Substitutions in a nanobody (VHH) against a DUF386 domain-containing protein

The most distinctive feature of this site is a tryptophan held on a surface loop of the target, with a tyrosine on a neighbouring strand and a glutamate close by in the same loop region. The target is a DUF386 domain-containing protein from Chitinophagaceae, and the sequence used may be one domain of it. The site therefore offers a binder aromatic surface, one clear negative charge and the backbone of a strand.

Target sequence: MIIDHLSHCERWFHLGPLFEKAFRYLQETDWQNLESGKYAIEGDRLFAIVQEYETKDAAGEQMESHRTYTDIQYLISGSEQMGLSIAADQTITRPYNPEDDYQLYGNSPDNFVQFHPGMFAVFYPTDLHAPCLHPQEQPVKVKKVVIKVMND

Parent nanobody at the outset: QVQLVESGGGSVQPGESLRLSCQASGRSVSNLAMAWYRQAPGKQRELVARITLGGLQLYGDSAWGRFTISRDNTRNTVYLQMTSLNVEDTAVYYCNGADSDNPGAEDREEYWGRGTQVTVSS

Structure prediction before any mutation:
């Protein structure tokens, strides 16, 4: 799990060629002016999902994980809280679905981190996360890009 | 003025492939956000694919994984490579060009082709 600001992303280029390409695209693209949807960067090996939503209450939200892709989640505008845990012996509430690359867990997050515009997180398959949470009682409008980096 | 002319439409069977072409004149495709839209009978026009001014490729849900948009600046042409076609892909396909990636931008200029028919039938 990595949490950093995009201005420091060059220290992470060593993670691999797809990670370097992803971070360079994050630096060079005007994400604020792009519509929501899926954008190809390098076919199915590297693509972006631009999302707009309102944050939600942490109560009842479940942590998720992915297997095929590692996520780079970059906050374009707004603010959100993310619930985080490292995979160990958590209870699976929805088994892995290979079509959606998605598994759910019933446990409460061990930690919560506040995200602001310009911050990113890297979530490996073992990094459980519950994104899209509001830090206070009121929802906040968020624009975010999730870059999917194919593992291996 | 700017003109967009589609070609490559036709009738095919399910599972087959087609490549659509959109040739531009009056402006370079390198200075336009280029897109393919389609309209099936009785449905609203929907985005199939777009290539942004910066070169990112956006796909509609039904096109992801099957269709590829590309731009050839030398021929001033944009392509839509369609594979694994099914009957739901039957529509008139329209080429679109715009001078901004932001669809809500004021003063945005848009250009449309006349369309090319794609028919997928067994």
């Amino acid at each position: 799990m990595i949490i950093d600001h995009l201005s420091h992303c060059e220290r992470w280029f060593h993670l691999g060629p797809l990670f370097e390409k992803a971070f360079r695209y994050l630096q060079e693209t005007d994400w604020q002016n792009l519509e929501s949807g899926k954008y190809a960067i390098e076919g199915d090996r590297l693509f972006a999902i631009v999302q707009e939503y309102e944050t939600k209450d942490a109560a009842g939200e479940q942590m998720e994980s992915h297997r095929t892709y590692t996520d780079i989640q970059y906050l374009i505008s707004g603010s959100e809280q993310m619930g985080l845990s490292i995979a160990a012996d958590q209870t699976i509430t929805r088994p892995y679905n290979p079509e959606d690359d998605y598994q759910l867990y019933g446990n409460s997050p061990d930690n919560f981190v506040q995200f602001h515009p310009g911050m990113f997180a890297v979530f490996y398959p073992t990094d459980l996360h519950a994104p899209c949470l509001h830090p206070q009682e009121q929802p906040v409008k968020v624009k975010k890009v999730v870059i999917k980096v194919m593992n291996d | 003025q700017v003109q967009l002319v589609e070609s490559g439409g036709g009738s095919v069977q399910p599972g087959e492939s087609l490549r659509l072409s959109c040739q531009a004149s009056g402006r370079s495709v390198s200075n336009l956000a280029m897109a393919w839209y389609r309209q099936a009978p009785g449905k609203q026009r929907e985005l199939v694919a777009r290539i942004t001014l910066g070169g990112l490729q956006l796909y509609g849900d039904s096109a992801w994984g099957r269709f590829t948009i590309s731009r050839d600046n030398t021929r001033n042409t944009v392509y839509l490579q369609m594979t694994s076609l099914n009957v739901e892909d039957t529509a008139v396909y329209y080429c679109n060009g715009a001078d901004s990636d932001n669809p809500g931008a004021e003063d945005r200029e848009e250009y449309w082709g006349r369309g090319t028919q794609v028919t997928v039938s067994s």

Residues are numbered sequentially along each chain shown, not by an antibody scheme. The structures described here, and every effect on binding, are computed by a structure prediction model; none has been measured at the bench.

The tryptophan is Trp31, the tyrosine Tyr39 and the glutamate Glu35. In the starting nanobody, CDR2 does most of the work. Arg50 forms a salt bridge with target Glu35. Leu56 lies against Tyr25, Trp31 and Tyr39 of the target, and Leu58 covers Glu35, Gly37, Lys38 and Tyr39. Gln57 and Tyr59 pair backbone to backbone with target Ala40 and Lys38, so this stretch of CDR2 runs along the target strand. Framework Trp64 rests on Lys38, Tyr39, Ala40 and Phe47, while Asp101 of CDR3 touches Leu34. Each mutant below is compared with the parent sequence of the moment, meaning the best design up to that point.

1. The first mutant carries G54L + Q57V, both in CDR2. It ranks far higher than the parent sequence in silico and replaces it. Gly54 has no steady contact with the target, whereas Leu54 reaches Glu28 and Thr29 and its backbone hydrogen-bonds to Tyr25. Val57 keeps the backbone pairing with Ala40 that Gln57 makes. Leu56 also gains Thr29 and Ile41, although the backbone bond between Tyr59 and Lys38 is lost. The gain probably reflects added nonpolar contact, but the two substitutions are not separated here.

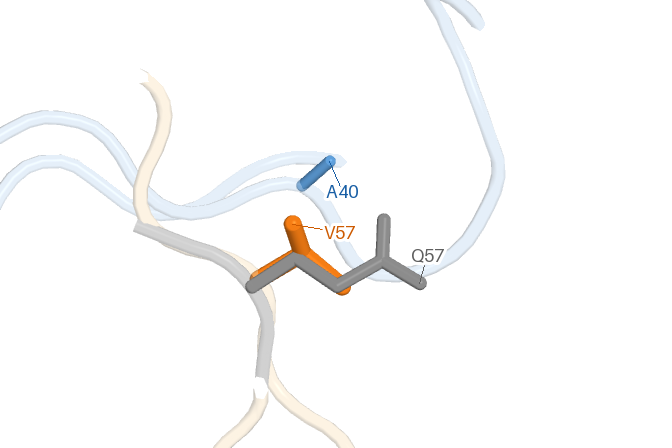
Close-up of Q57V beside target Ala40, with the old side chain in gray, the new one in orange and the target in blue. Dashes in these pictures mark polar contacts in a single prediction; only those that persist from model to model count as bonds in the text.

2. The next mutant combines L56F + Y59M. It is predicted to be strongly deleterious, and the parent sequence stands. In the parent, Leu56 sits among Tyr25, Thr29, Trp31, Tyr39 and Ile41 of the target, while Tyr59 makes only slight contact with Lys38 and Ala40. The model does not place the mutant reliably, so no new contacts can be read. The rigid phenylalanine ring may fit poorly where leucine is already surrounded, but the share of each substitution is unknown.

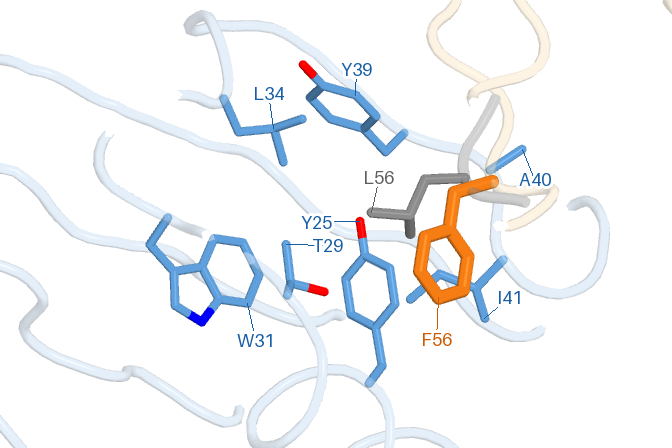
Close-up of L56F, with target residues Tyr25, Thr29, Trp31, Leu34, Tyr39, Ala40 and Ile41.

3. V57T + L58K changes two adjacent CDR2 residues. The modelled interaction becomes far weaker, and the pair is not carried forward. Val57 pairs through its backbone with Ala40, and Leu58 covers Glu35, Gly37 and Tyr39 of the target. With both replaced, the pose is too uncertain to interpret. Exchanging the nonpolar surface of Leu58 for a charged chain is a plausible cost, though the pair cannot show which substitution matters more.

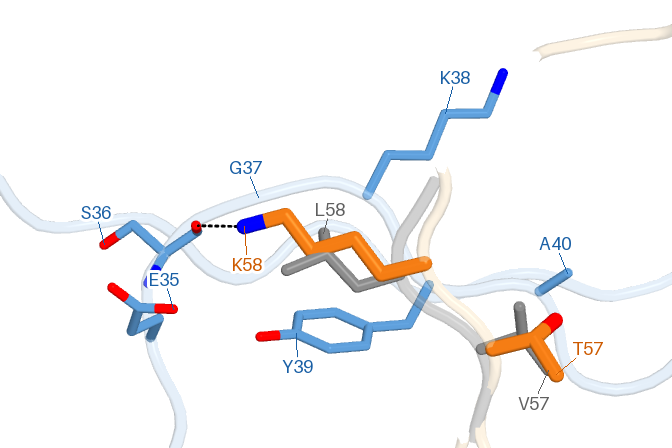
Close-up of V57T and L58K, with target residues Glu35, Ser36, Gly37, Lys38, Tyr39 and Ala40.

4. L58R is tested on its own. Predicted affinity is lower, by a plain rather than a large margin, and Leu58 is retained. The arginine does find a partner, forming a salt bridge with target Glu35, and it still lies against Tyr39. What disappears is the contact with Gly37 and the nonpolar cover that leucine gives. Glu35 is already paired with Arg50 in the parent sequence, so a second positive charge probably adds too little to repay that loss.

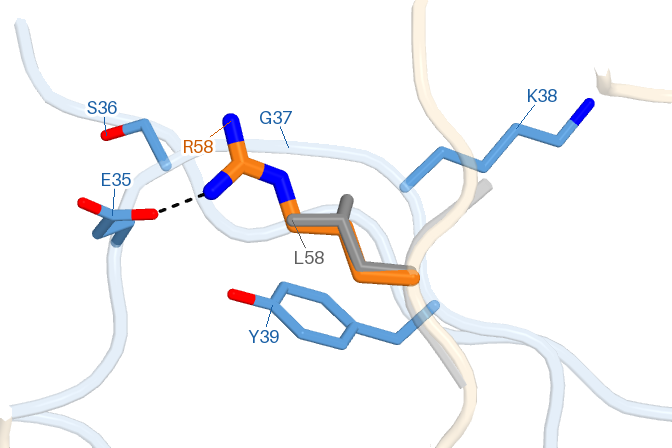
Close-up of L58R, with target residues Glu35, Ser36, Gly37, Lys38 and Tyr39.

5. L58F + D101E joins a CDR2 substitution to one in CDR3. This mutant underperforms the parent sequence badly in silico and is set aside. Leu58 contributes its contacts with Glu35, Gly37 and Tyr39, and Asp101 touches Leu34 of the target. Neither replacement is placed with any certainty. Phenylalanine is bulkier than leucine and may not fit the same space, while D101E keeps the charge and lengthens the side chain; the pair alone does not apportion the loss.

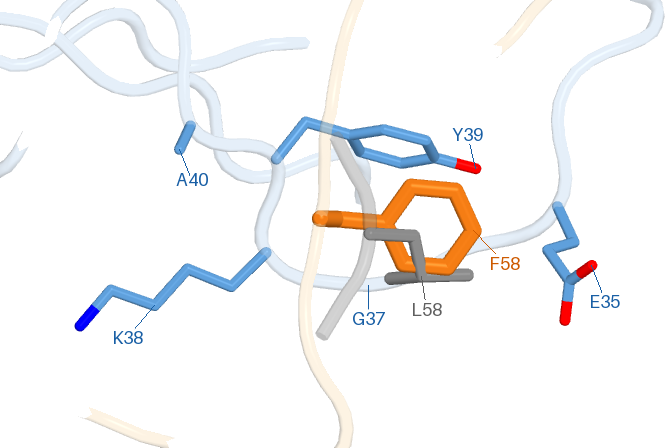
Close-up of L58F laid onto the earlier design's pose, with target residues Glu35, Gly37, Lys38, Tyr39 and Ala40.

6. R50H is a single substitution at the start of CDR2. It is predicted to be strongly deleterious, so Arg50 stays. In the parent sequence, Arg50 forms the salt bridge with target Glu35. The model gives no trustworthy position for His50. Histidine is shorter and largely uncharged at neutral pH, so the likely cause is a weakened or missing charge pair.

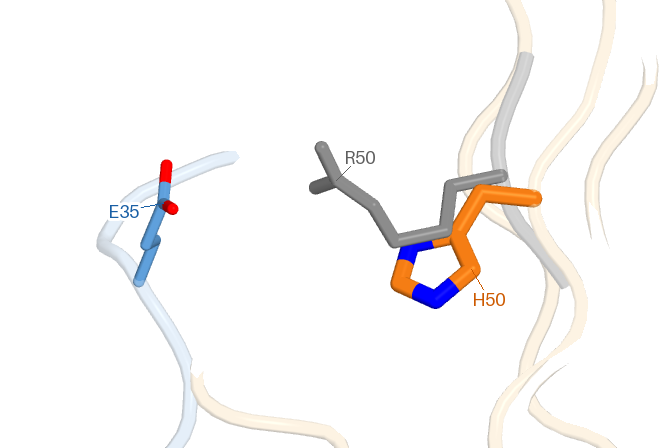
Close-up of R50H beside target Glu35.

7. L54I + V57Y alters two CDR2 positions. The mutant ranks far lower, and the parent sequence is unchanged. Ile54 leaves Glu28 and Thr29, loses the backbone bond to Tyr25 and touches Leu34 instead. Tyr57 preserves the backbone pairing with Ala40, and the bond between Tyr59 and Lys38 returns. Leu58 also gains Lys38, but Leu56 gives up Thr29 and Ile41. The bulk of tyrosine may displace its neighbours, although either substitution could contribute.

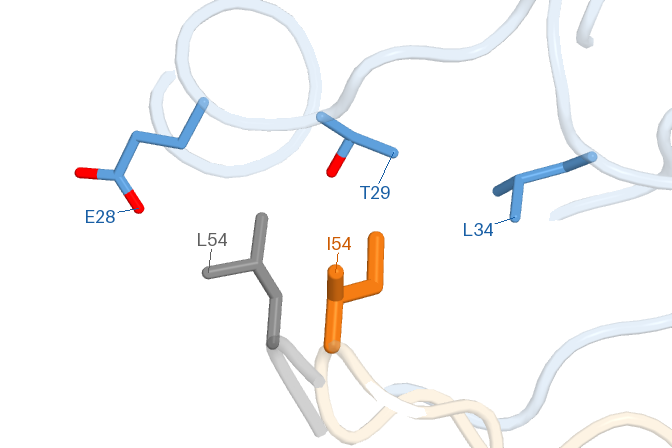
Close-up of L54I, with target residues Glu28, Thr29 and Leu34.

8. L54Y + N102G pairs a CDR2 substitution with one in CDR3. The predicted interaction is much weaker, and neither change is kept. Leu54 reaches Glu28 and Thr29 and bonds through its backbone to Tyr25, while Asn102 hydrogen-bonds to target Asn33 and rests against it. No dependable arrangement emerges for the mutant. Glycine has no side chain with which to replace the asparagine contact, which offers one possible reason, but the effect of L54Y remains unresolved.

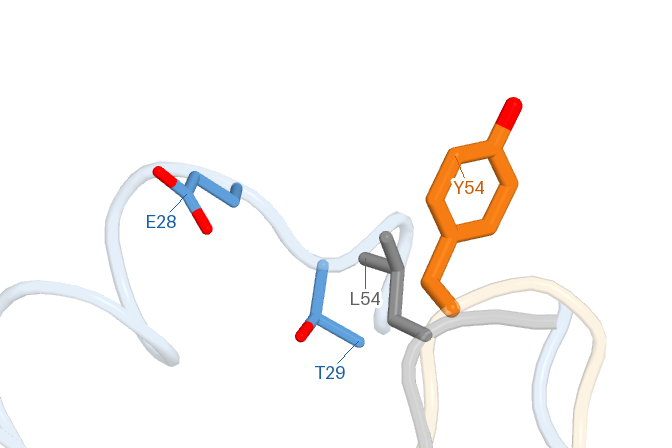
Close-up of L54Y laid onto the earlier design's pose, with target residues Glu28 and Thr29.

9. L58F now appears alone. Predicted affinity is again far lower than for the parent sequence, which keeps Leu58. The leucine lies against Glu35, Gly37 and Tyr39; the phenylalanine has no reliably modelled position. Because this substitution is sufficient for a large loss, the earlier pair with D101E says little about residue 101. Both side chains are nonpolar, so size or shape is the likelier problem.

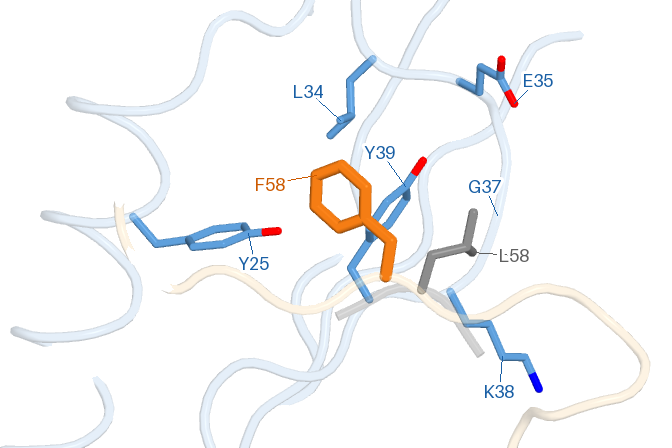
Close-up of L58F, with target residues Tyr25, Leu34, Glu35, Gly37, Lys38 and Tyr39.

10. V57Y is likewise isolated. It is predicted to be strongly deleterious, and Val57 remains. The backbone pairing with Ala40 survives, and Tyr59 regains its backbone bond to Lys38. Leu54, however, loses its bond to Tyr25 and its contact with Glu28, while Leu56 exchanges Thr29 for Leu34. The large aromatic side chain probably disturbs the neighbouring residues, so an intact backbone bond is not enough. It also means that the earlier pair with L54I cannot be used to judge isoleucine.

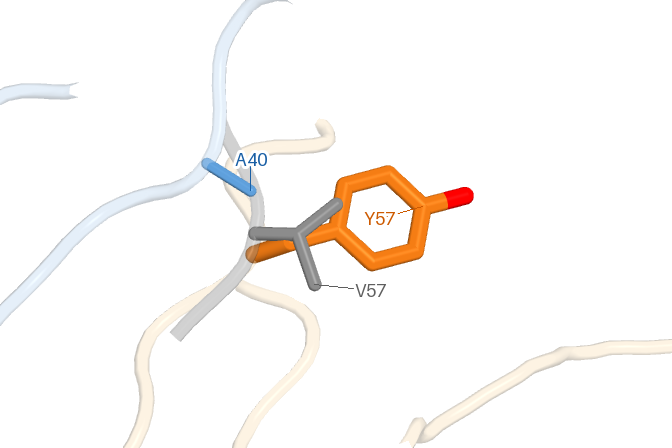
Close-up of V57Y beside target Ala40.

11. R50S + L58N replaces two CDR2 contact residues with small or medium polar ones. The mutant ranks far below the parent sequence and is not adopted. The originals supply the salt bridge to Glu35 and the cover over Glu35, Gly37 and Tyr39. The new side chains are not confidently placed. Serine cannot carry the positive charge and asparagine is less nonpolar than leucine, so both losses may count, in unknown proportion.

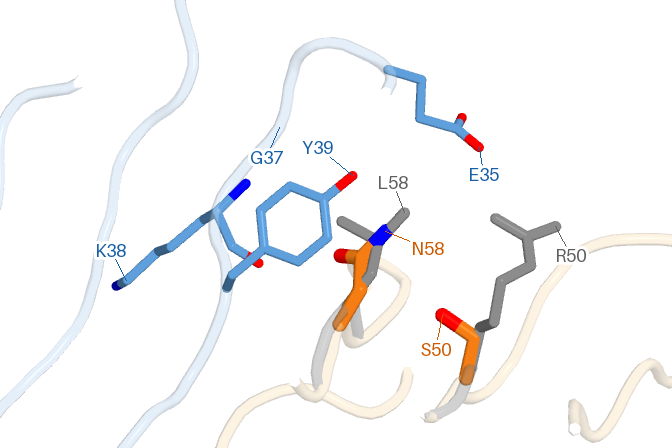
Close-up of R50S and L58N laid onto the earlier design's pose, with target residues Glu35, Gly37, Lys38 and Tyr39.

12. L56M is a single, conservative substitution in the centre of CDR2. It is predicted to be beneficial, by a plain margin, and becomes part of the new parent sequence. Met56 touches the same target residues as Leu56: Tyr25, Thr29, Trp31, Tyr39 and Ile41. The contacts therefore do not explain the gain. Methionine is more flexible than leucine, which may allow a better fit among these side chains, but that remains a conjecture.

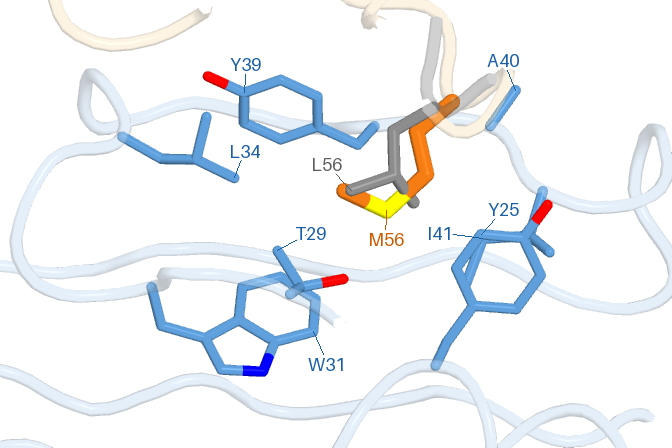
Close-up of L56M, with target residues Tyr25, Thr29, Trp31, Leu34, Tyr39, Ala40 and Ile41.

13. L58K + A98G is tried on the Met56 parent. The modelled interaction is far weaker, and the parent sequence holds. Leu58 lies against Gly37 and Tyr39. Lys58 keeps Tyr39, forms a salt bridge with Glu35 and hydrogen-bonds to the backbone of Ser36, while Asn102 bonds to the backbone of Asn33 and Pro103 meets Glu35. Residue 98 has no steady target contact before or after. More polar contacts thus accompany a worse prediction; lost nonpolar cover at 58 may contribute, but the contacts do not account for the size of the drop.

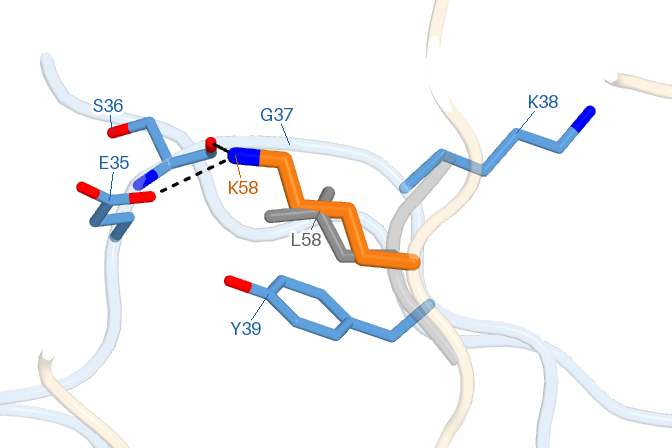
Close-up of L58K, with target residues Glu35, Ser36, Gly37, Lys38 and Tyr39.

14. D101S + P103H confines its changes to CDR3. Predicted affinity falls by a large margin, and both original residues are retained. Asp101 touches target Leu34, whereas Ser101 has no steady contact. Residue 103 makes only slight contact with Asn33 in either form. In CDR2, Thr52 also loses Tyr39. The smaller serine may give up useful surface, yet the recorded changes are modest beside the size of the loss, and the two substitutions are not separated.

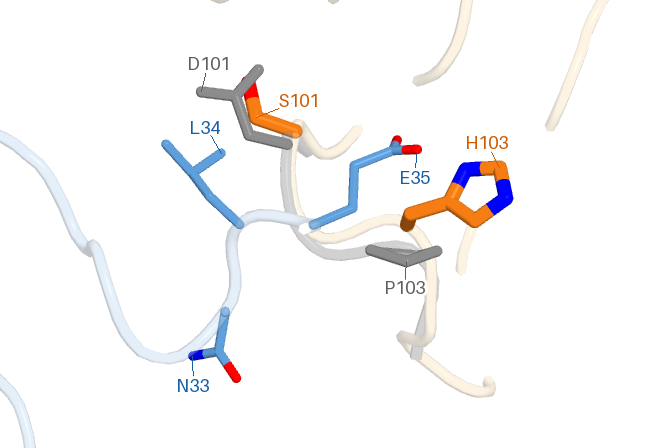
Close-up of D101S and P103H, with target residues Asn33, Leu34 and Glu35.

15. T52L + G104R combines a CDR2 and a CDR3 substitution. The mutant outperforms the parent sequence in silico, by a plain margin, and takes its place. Thr52 touches only Tyr39, while Leu52 covers both Leu34 and Tyr39. Residue 104 has no steady target contact as glycine or arginine. Elsewhere, Tyr59 gains Ala40 and Trp64 gains Phe47, while Leu54 loses Thr29. The larger nonpolar side chain at 52 is a reasonable source of the benefit, but a contribution from G104R cannot be excluded.

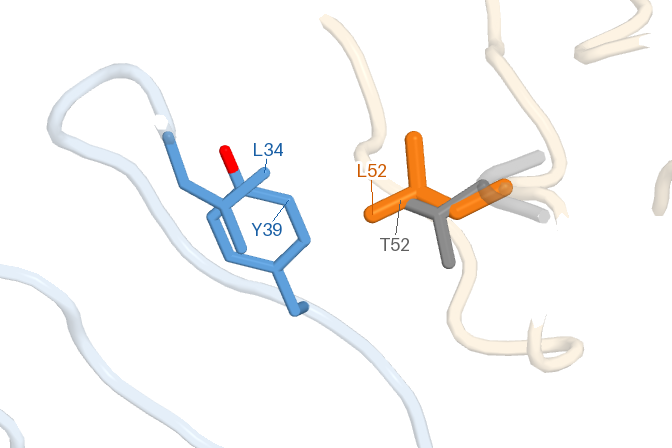
Close-up of T52L, with target residues Leu34 and Tyr39.

16. L52I + G55F alters two nearby CDR2 residues. It is predicted to be strongly deleterious, and the parent sequence is preserved. Leu52 rests on Leu34 and Tyr39, and Gly55 makes only slight contact with Tyr25 and Ala40. The mutant has no pose firm enough to compare. Placing a large aromatic ring where glycine has no side chain may cause crowding, although L52I could also play a part.

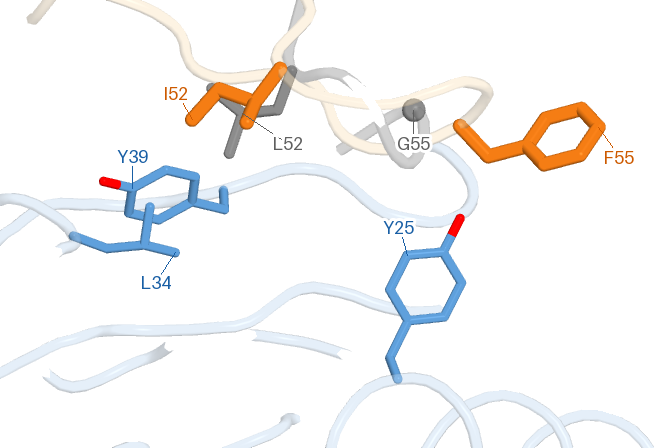
Close-up of L52I and G55F laid onto the earlier design's pose, with target residues Tyr25, Leu34 and Tyr39.

The best design overall is the parent sequence left by T52L + G104R. It carries T52L, G54L, L56M, Q57V and G104R relative to the starting nanobody, and it is predicted to bind far better.

Best design: QVQLVESGGGSVQPGESLRLSCQASGRSVSNLAMAWYRQAPGKQRELVARILLLGMVLYGDSAWGRFTISRDNTRNTVYLQMTSLNVEDTAVYYCNGADSDNPRAEDREEYWGRGTQVTVSS

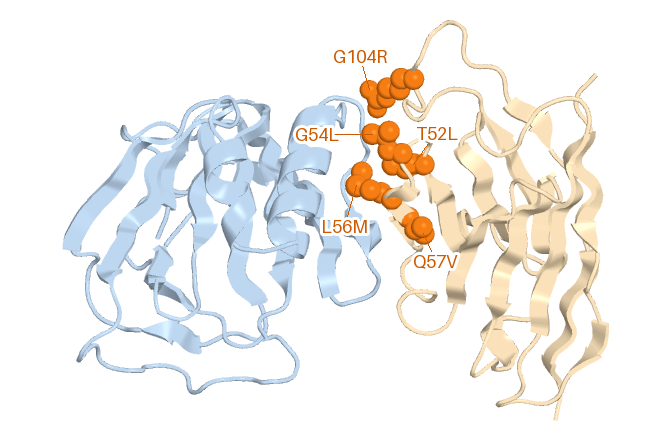
The whole final complex, with the target in pale blue, the binder in pale orange and the side chains that differ from the start as orange spheres.

Taken together, the predictions favor a binder that lays a mostly nonpolar CDR2 along the target strand and anchors it with one positive charge. Position 50 favors arginine, which pairs with Glu35; histidine alone is strongly disfavored, and serine fares badly in a pair. Position 58 favors leucine against Gly37 and Tyr39. Arginine and phenylalanine each lower the ranking there on their own, and lysine and asparagine appear only in losing pairs, so a new salt bridge to Glu35 is no substitute for the leucine.

Position 56 favors a flexible nonpolar chain among Tyr25, Thr29, Trp31, Tyr39 and Ile41, with methionine ahead of leucine. Position 57 favors compact valine, whose backbone pairs with Ala40; tyrosine keeps that bond and still ranks far lower. Leucine at 54 and 52 belongs to improved designs, but each arrives with another substitution, so its individual value is less certain. The alternatives tried at those two positions also appear only in pairs.

In CDR3, the predictions give reason to be cautious about disturbing Asp101 and Asn102, near Leu34 and Asn33, though no single substitution tests either. Framework Trp64, resting on Lys38, Ala40 and Phe47, is never varied. What the predictions most clearly advise against is extra bulk at 57 or 58, loss of the positive charge at 50, and trading nonpolar cover at 58 for polar contacts.